Client: The site on ribosomal silencing factor RsfS mixes exposed aromatic and aliphatic side chains with acidic ones. How can a binder cover the greasy parts without stranding those charges away from water?

The target is: MFTRNVYNLNMSKSTILENYARMVTDIASENLGEEIVLLDTGEISLFSEFSILITGQTDRHLESLSQKIMREMKKSGNKIHHKEGSGKTGWILLDYFGLSVHILLDEKRNNYDLESLWSSAKEIVRIH

The starting design, an 81-residue minibinder, is: MSTEEKAEEIVKKLKKGEISAEEAKKLIKKIGPDLKDARKLFKEILYLLIQHPDMFAVFFSLMKEVRKEFIERKKKKKKKK

Structure prediction before any mutation:
Amino acid sequence: MFTRNVYNLNMSKSTILENYARMVTDIASENLGEEIVLLDTGEISLFSEFSILITGQTDRHLESLSQKIMREMKKSGNKIHHKEGSGKTGWILLDYFGLSVHILLDEKRNNYDLESLWSSAKEIVRIH
Amino acid sequence: MSTEEKAEEIVKKLKKGEISAEEAKKLIKKIGPDLKDARKLFKEILYLLIQHPDMFAVFFSLMKEVRKEFIERKKKKKKKK
Repeated sequence: MFTRNVYNLNMSKSTILENYARMVTDIASENLGEEIVLLDTGEISLFSEFSILITGQTDRHLESLSQKIMREMKKSGNKIHHKEGSGKTGWILLDYFGLSVHILLDEKRNNYDLESLWSSAKEIVRIH
Repeated sequence: MSTEEKAEEIVKKLKKGEISAEEAKKLIKKIGPDLKDARKLFKEILYLLIQHPDMFAVFFSLMKEVRKEFIERKKKKKKKK
């Protein structure tokens, strides 16, 4: 029997945040997100301890992924701090105070220097 | 005008095209030693980068400069210990 929510009551803030990050990777995987990566970015990011990268296939897919993640995070009691971008721009950011969720078209994710933001981060999870 | 307000004005001018990326980087370097917390500045630049893909190279270059200024100070403190 899994006791996910009970463990959150007794864990550090960082561990609790990582558990929510893992939930987001599961949601993305269940909704056909690709190349899903959870990164420990606390030493290389100025504003988030964890970063999630998710590749979506189309503008609509980016929006659908973002909406499903926001819905499930809200159900779990996690208020979004800021949402930036759109399916049209090819990059959506969901900012959850210490957790950043990036949903990108493949071309944005693999463009020239963008990868340098995360290139030295410790990878915690990878789902193809 | 506070250092944080100066940083916000630099980004605002860059967004409006009133200064170049190179000019913005020079100004950020000048105020960097007095900037207590670069988190707000970095976040504002990241939001602009996402909002304005046509200016990606401009905002990404500036964001890397802000990160470099702040991360390098953090590394220097760690090595002293």

Consultant: That design approaches the site with its third and fourth helices. Every structure and binding effect we discuss is computed, and none is measured.

Client: What happens with Phe60 to Glu, in the binder's fourth helix?

Consultant: It is predicted to impair binding. The phenyl ring lies against target Asp113, Leu114 and Leu117, whereas glutamate finds no lasting partner. Losing nonpolar cover and bringing a negative charge near Asp113 probably both hurt.

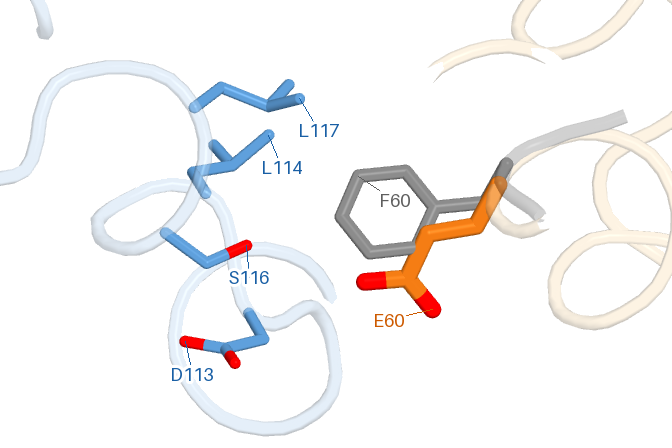
Phe60 to Glu, with the old side chain gray, the new one orange, and target Asp113, Leu114, Ser116 and Leu117 blue. Only one of the repeated predictions is pictured each time, with dashes for its possible hydrogen bonds; the text follows the consensus of the predictions, so the two can differ.

Client: And Leu49 to Val, in the third helix?

Consultant: The variant ranks about the same, so leucine stays. Both side chains touch target Trp91, which suggests that a smaller hydrophobic group can do this job.

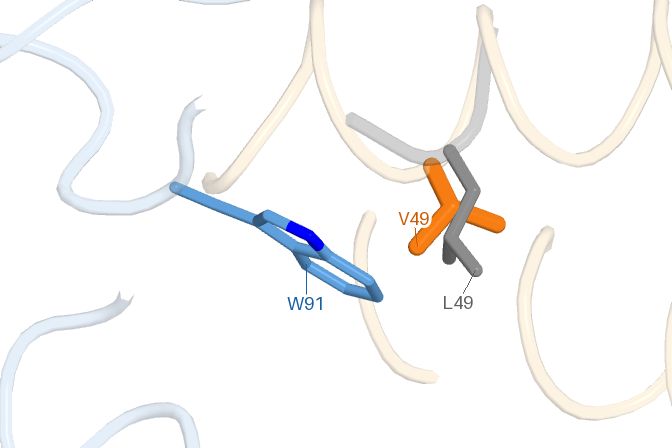
Leu49 to Val beside target Trp91.

Client: What about Lys74 to Leu, late in the fourth helix?

Consultant: The calculation strongly disfavors it. Lysine only grazes target Gly42, yet the leucine variant cannot be placed reliably on the target. Such a faint original contact does not explain so large a loss.

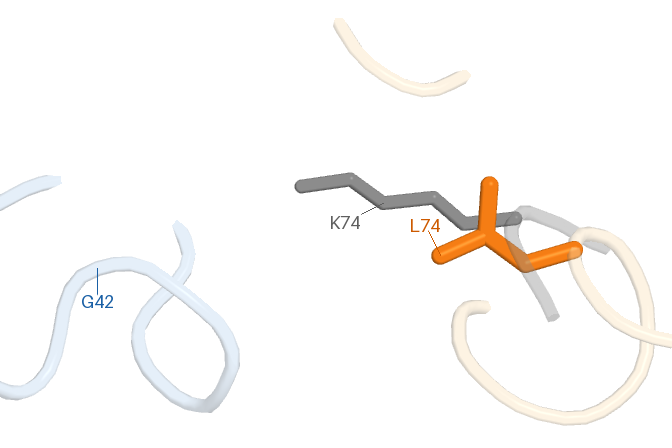
Lys74 to Leu, laid onto the earlier design's pose near target Gly42.

Client: How does Pro53 to Gly fare, in the loop between those helices?

Consultant: It ranks lower. Proline just brushes target Lys108, and with glycine the binding arrangement becomes uncertain. Glycine frees a backbone that proline restricts, so the loop may hold the helices less firmly.

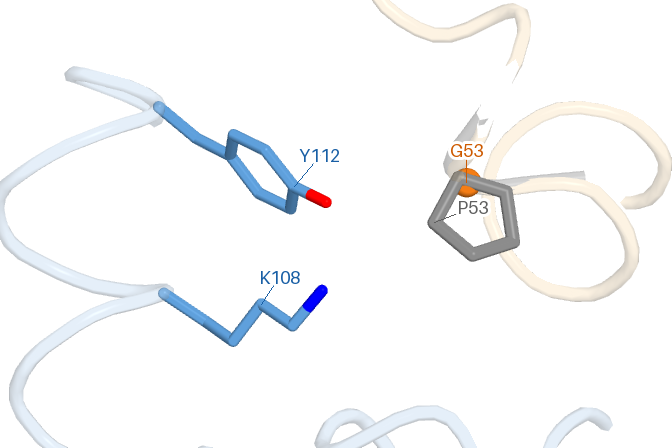
Pro53 to Gly with target Lys108 and Tyr112.

Client: What does Lys43 to Glu do in the third helix?

Consultant: The modelled interaction gets much weaker. Lysine rests on target Phe47 and forms a salt bridge with target Asp95, while the variant has no dependable docking position. Reversing the charge probably turns that attraction into repulsion.

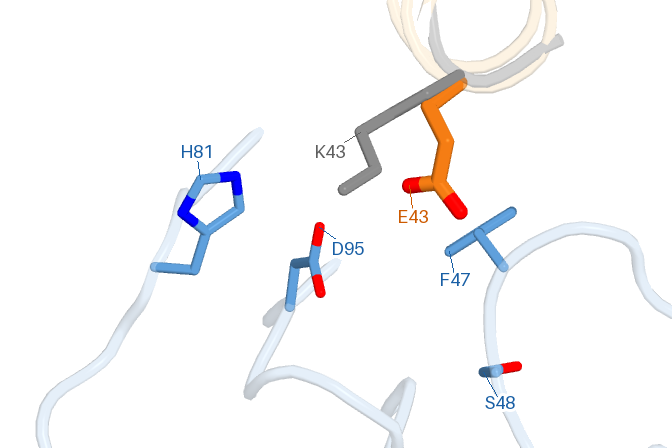
Lys43 to Glu, superimposed on the earlier pose with target Phe47, His81 and Asp95.

Client: One turn along, what about binder Leu46 to Phe?

Consultant: That is a poorer predicted binder. Leucine fits among target Phe47, Trp91 and Leu93. Phenylalanine keeps Phe47 and Trp91 but trades Leu93 for target His102 and Leu114, while binder Tyr47 also meets target Phe47. The ring reaches farther, but its bulk may disturb the fit.

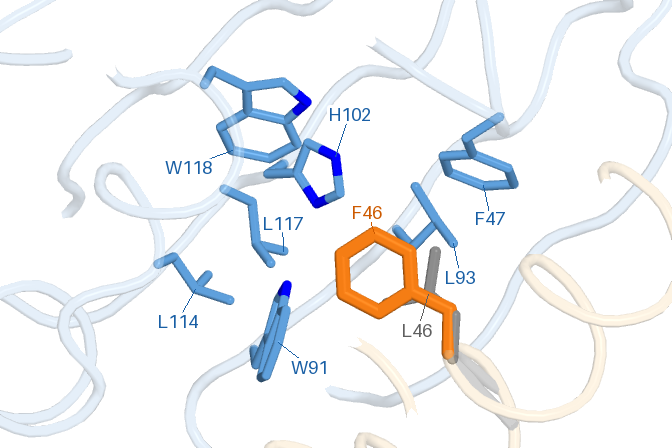
Binder Leu46 to Phe among target Phe47, Trp91, Leu93, His102 and Leu114.

Client: And Gln51 to Asp, at the end of the third helix?

Consultant: This edit is favored by the calculation and enters the working design. Glutamine hydrogen-bonds to target Glu84. Aspartate still touches that residue but puts like charges together, and binder Tyr47 loses its hydrogen bond to target Asp95. Binder Lys64 gains contact with target Leu117, but these changes do not readily explain the improvement.

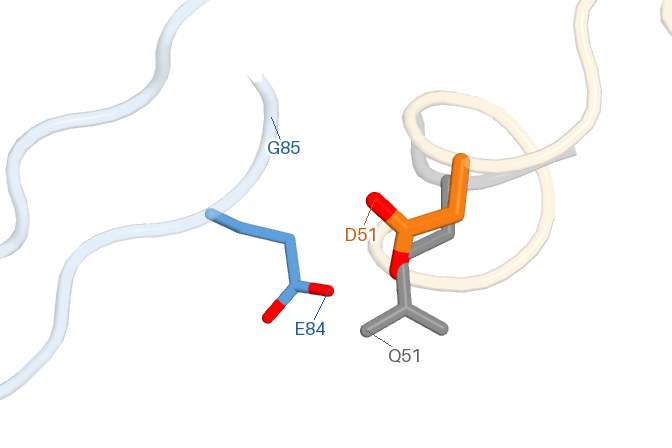
Gln51 to Asp near target Glu84 and Gly85.

Client: With Asp51 in place, what comes of Ile50 to Tyr next door?

Consultant: It ranks far lower. Isoleucine nestles against target Glu84, Trp91 and Leu93, whereas tyrosine yields no trustworthy model of the complex. Its long, rigid ring may not fit the space that the branched side chain fills.

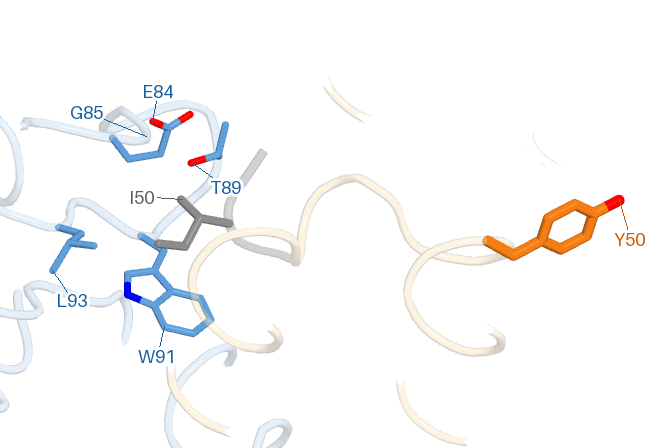
Ile50 to Tyr, overlaid on the earlier pose with target Glu84, Trp91 and Leu93.

Client: How about Lys64 to Val, in the fourth helix?

Consultant: Predicted binding weakens. Lysine lies along target Leu117, which valine scarcely reaches. The hydrocarbon stem of lysine can serve as a packing surface, and valine is also less suited to a helix; either could matter.

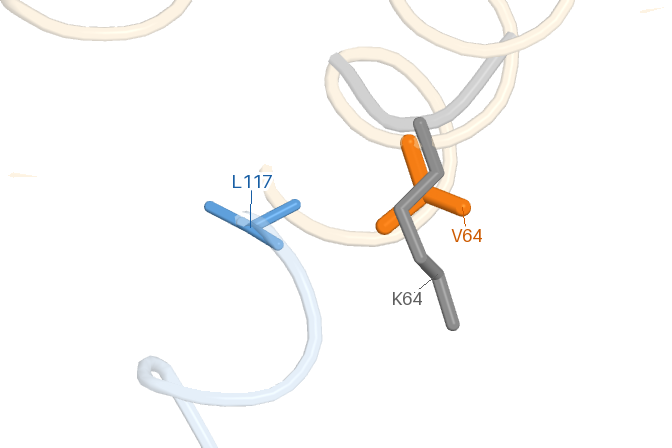
Lys64 to Val beside target Leu117.

Client: What is the effect of Tyr47 to Pro, in the third helix?

Consultant: It is heavily disfavored by the calculation. Tyrosine spreads over target His82, Glu84 and Leu93, and the proline variant has no well-defined placement. Proline removes that broad surface and lacks the backbone hydrogen a helix uses, so it may damage both packing and shape.

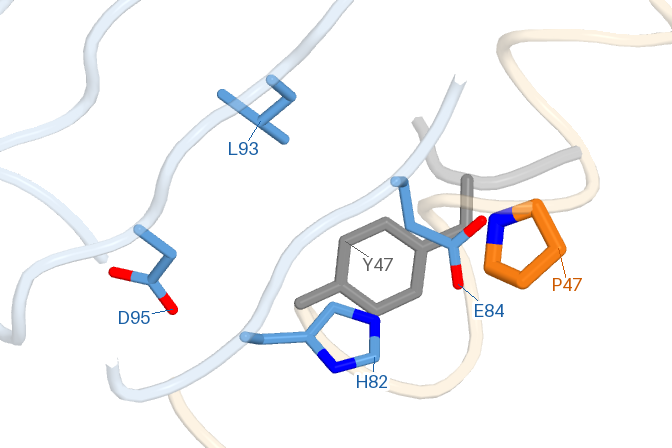
Tyr47 to Pro with target His82, Glu84, Leu93 and Asp95.

Client: Back at position 50, what about Ile50 to Asn?

Consultant: That gives a much poorer predicted binder. Isoleucine's contacts with target Glu84, Trp91 and Leu93 give way to an uncertain complex. Asparagine is roughly similar in size, but its amide would probably shed water against a largely nonpolar surface for little return.

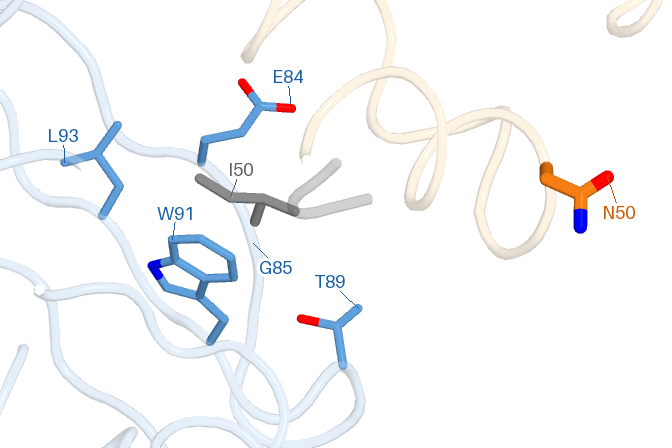
Ile50 to Asn, placed on the earlier pose beside target Glu84, Trp91 and Leu93.

Client: And Lys74 to Arg?

Consultant: The ranking is essentially unchanged, and lysine stays. In the working design it skims target Glu43; arginine holds no steady contact, though binder Phe56 picks up target Leu114. Since arginine is tolerated and leucine is not, a charged or polar side chain may be what matters.

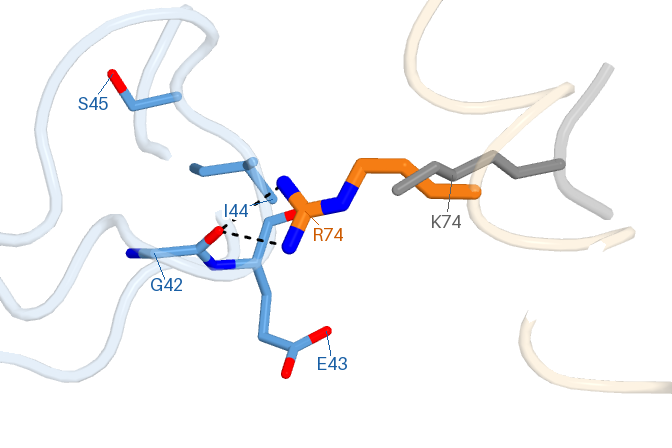
Lys74 to Arg near target Gly42, Glu43, Ile44 and Ser45.

Client: What does Tyr47 to His give?

Consultant: It is predicted to impair binding severely. With histidine in place of the ring covering target His82, Glu84 and Leu93, the binder's position is unresolved. Histidine does not break helices as proline does, so the two results together point to a need for tyrosine's larger ring or its hydroxyl.

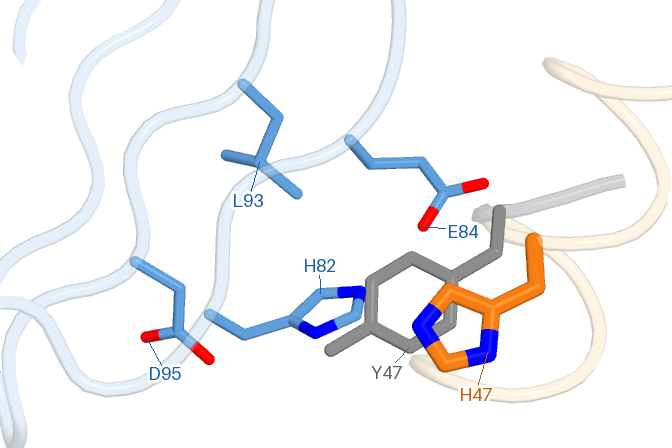
Tyr47 to His facing target His82, Glu84, Leu93 and Asp95.

Client: How does Lys64 to Met compare?

Consultant: It ranks below the working design. Methionine makes only glancing contact with target Leu117, although binder Tyr47 regains its hydrogen bond to target Asp95 and binder Phe56 meets target Leu114. Methionine is long and comfortable in helices, so the shortcoming it shares with valine may be the missing positive charge.

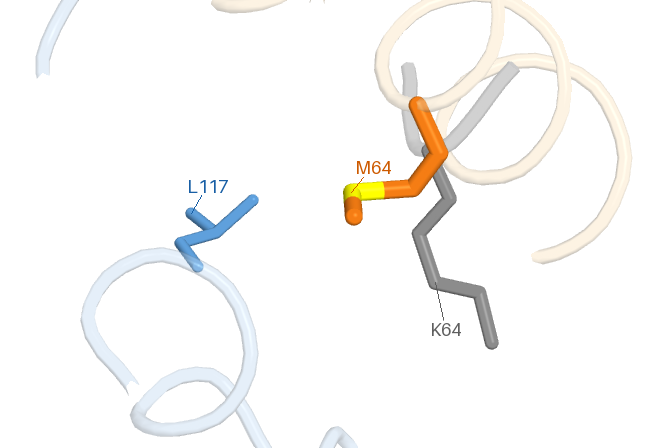
Lys64 to Met next to target Leu117.

Client: What about Ala38 to Ile, early in the third helix?

Consultant: The modelled interaction gets stronger, and the edit is carried forward with Asp51. Alanine lightly touches target Leu46, while isoleucine has no persistent target contact. Elsewhere, binder Lys74 gains a hydrogen bond to the backbone of target Glu43, and binder Lys64 leaves target Leu117. The benefit seems indirect, perhaps through packing within the binder.

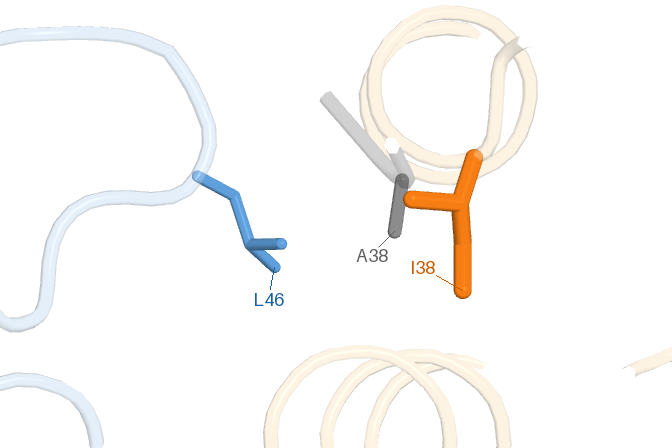
Ala38 to Ile with target Leu46.

Client: In the fourth helix, what follows from Arg67 to Phe?

Consultant: The calculation disfavors it. Arginine leans on target Leu46 and hydrogen-bonds to the backbone of target Leu117. Phenylalanine touches target Ile44 and Leu46 but cannot make that bond, and the extra nonpolar contact apparently does not compensate.

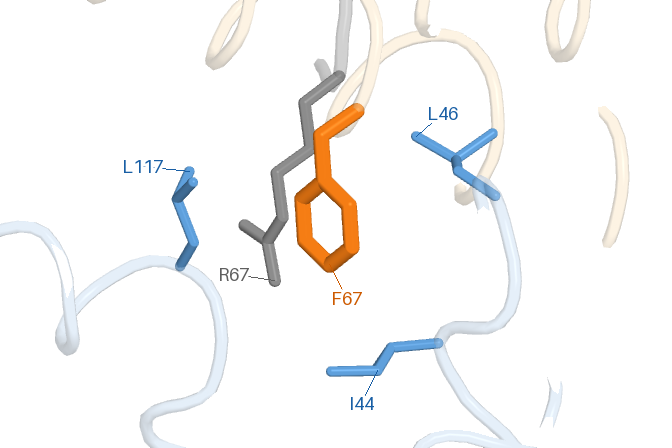
Arg67 to Phe among target Ile44, Leu46 and Leu117.

Client: And Arg67 to Asp?

Consultant: It is predicted to improve binding, and joins Ile38 and Asp51 in the working design. In place of arginine's bond to target Leu117, aspartate hydrogen-bonds to target Ser45 and the backbone of target Leu46. A short carboxylate suits a loop offering hydroxyl and amide donors, which phenylalanine cannot use in this way.

Binder Lys43 also gains hydrogen bonds to the backbone of target Phe47 and Phe97, and binder Tyr47 bonds to target Asp95 again. These gains seem to outweigh the losses: binder Leu46 and Leu49 leave target Trp91, and binder Lys74 gives up its backbone bond to target Glu43.

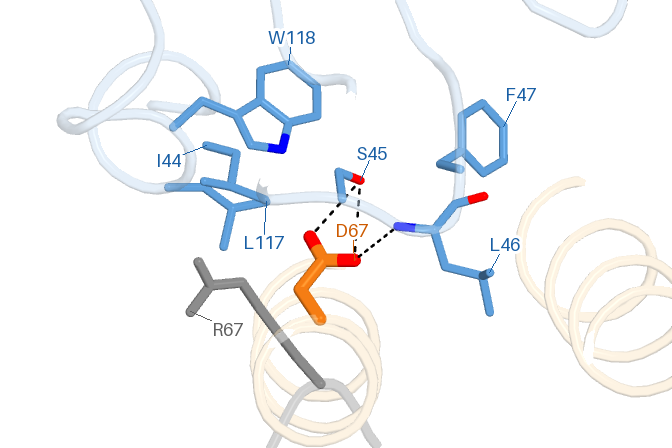
Arg67 to Asp with target Ser45, Leu46, Phe47 and Leu117.

Client: What happens with Ile50 to Val?

Consultant: The variant ranks much lower. Valine still touches target Glu84, Trp91 and Leu93, but binder Lys43 loses its backbone bond to target Phe47, and binder Phe59 and Phe70 lose target Trp91 and Ile44, respectively. New packing by binder Leu46, Leu49 and Pro53 does not make up for it. Removing a single carbon may make the whole binder settle differently.

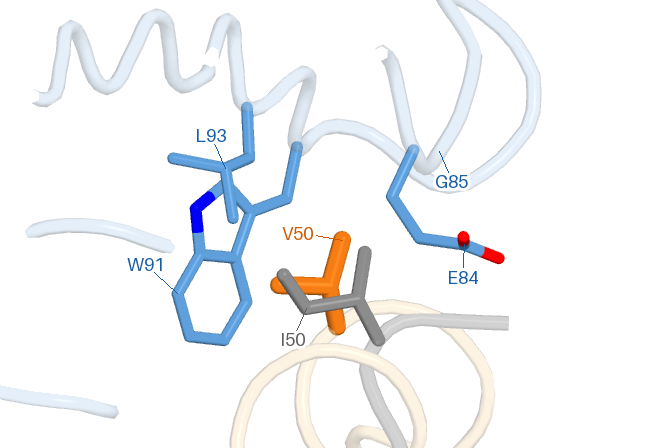
Ile50 to Val against target Glu84, Gly85, Trp91 and Leu93.

Client: And Phe59 to Leu, in the fourth helix?

Consultant: Modelled binding weakens sharply. Phenylalanine meets target Trp91, whereas leucine keeps no stable hold on the target. Binder Leu46 and Leu49 return to Trp91, but binder Lys43 loses its backbone hydrogen bonds and binder Tyr47 no longer packs against target Asp95. The aromatic pairing may help seat the binder where those interactions can form.

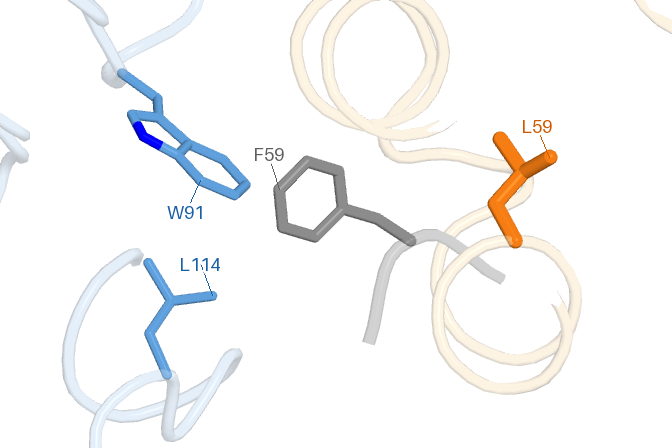
Phe59 to Leu near target Trp91 and Leu114.

Client: Which design comes out best overall?

Consultant: The one combining Ala38 to Ile, Gln51 to Asp and Arg67 to Asp. It is a far better predicted binder than the start, with a confidently modelled interface.

Its sequence is: MSTEEKAEEIVKKLKKGEISAEEAKKLIKKIGPDLKDIRKLFKEILYLLIDHPDMFAVFFSLMKEVDKEFIERKKKKKKKK

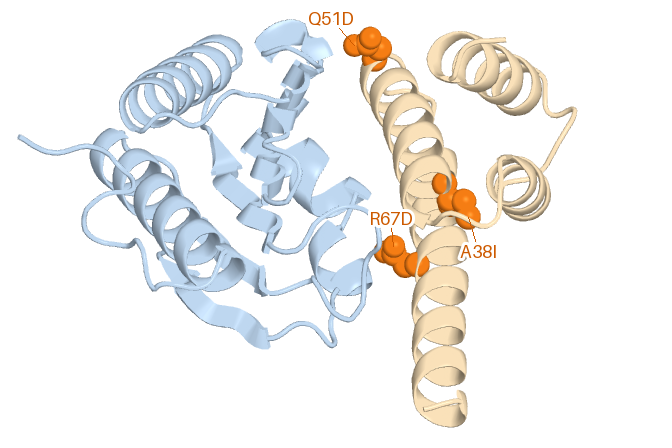
The final complex, with the target pale blue, the binder pale orange, and side chains that differ from the start as orange spheres.

Client: So what does this target want from a binder?

Consultant: The predictions favor a closely fitted hydrophobic center. Binder position 50 calls for isoleucine against target Trp91 and Leu93, since the larger, smaller and polar replacements all rank far lower. Large aromatic side chains surround it: binder Tyr47 over target His82, Glu84 and Leu93, binder Phe59 on target Trp91, and binder Phe60 on target Asp113 and Leu117. Leucine is preferred to phenylalanine at binder position 46.

Around that center, they favor matched polar groups, chiefly binder Lys43 for target Asp95 and binder Asp67 for the target loop at Ser45 and Leu46. Within the binder, they also support Ile38, Asp51, Pro53, Lys64 and a positive residue at 74, for less certain reasons. They argue against glutamate at binder positions 43 and 60, proline at 47, glycine at 53, and hydrophobic replacements at 64, 67 and 74.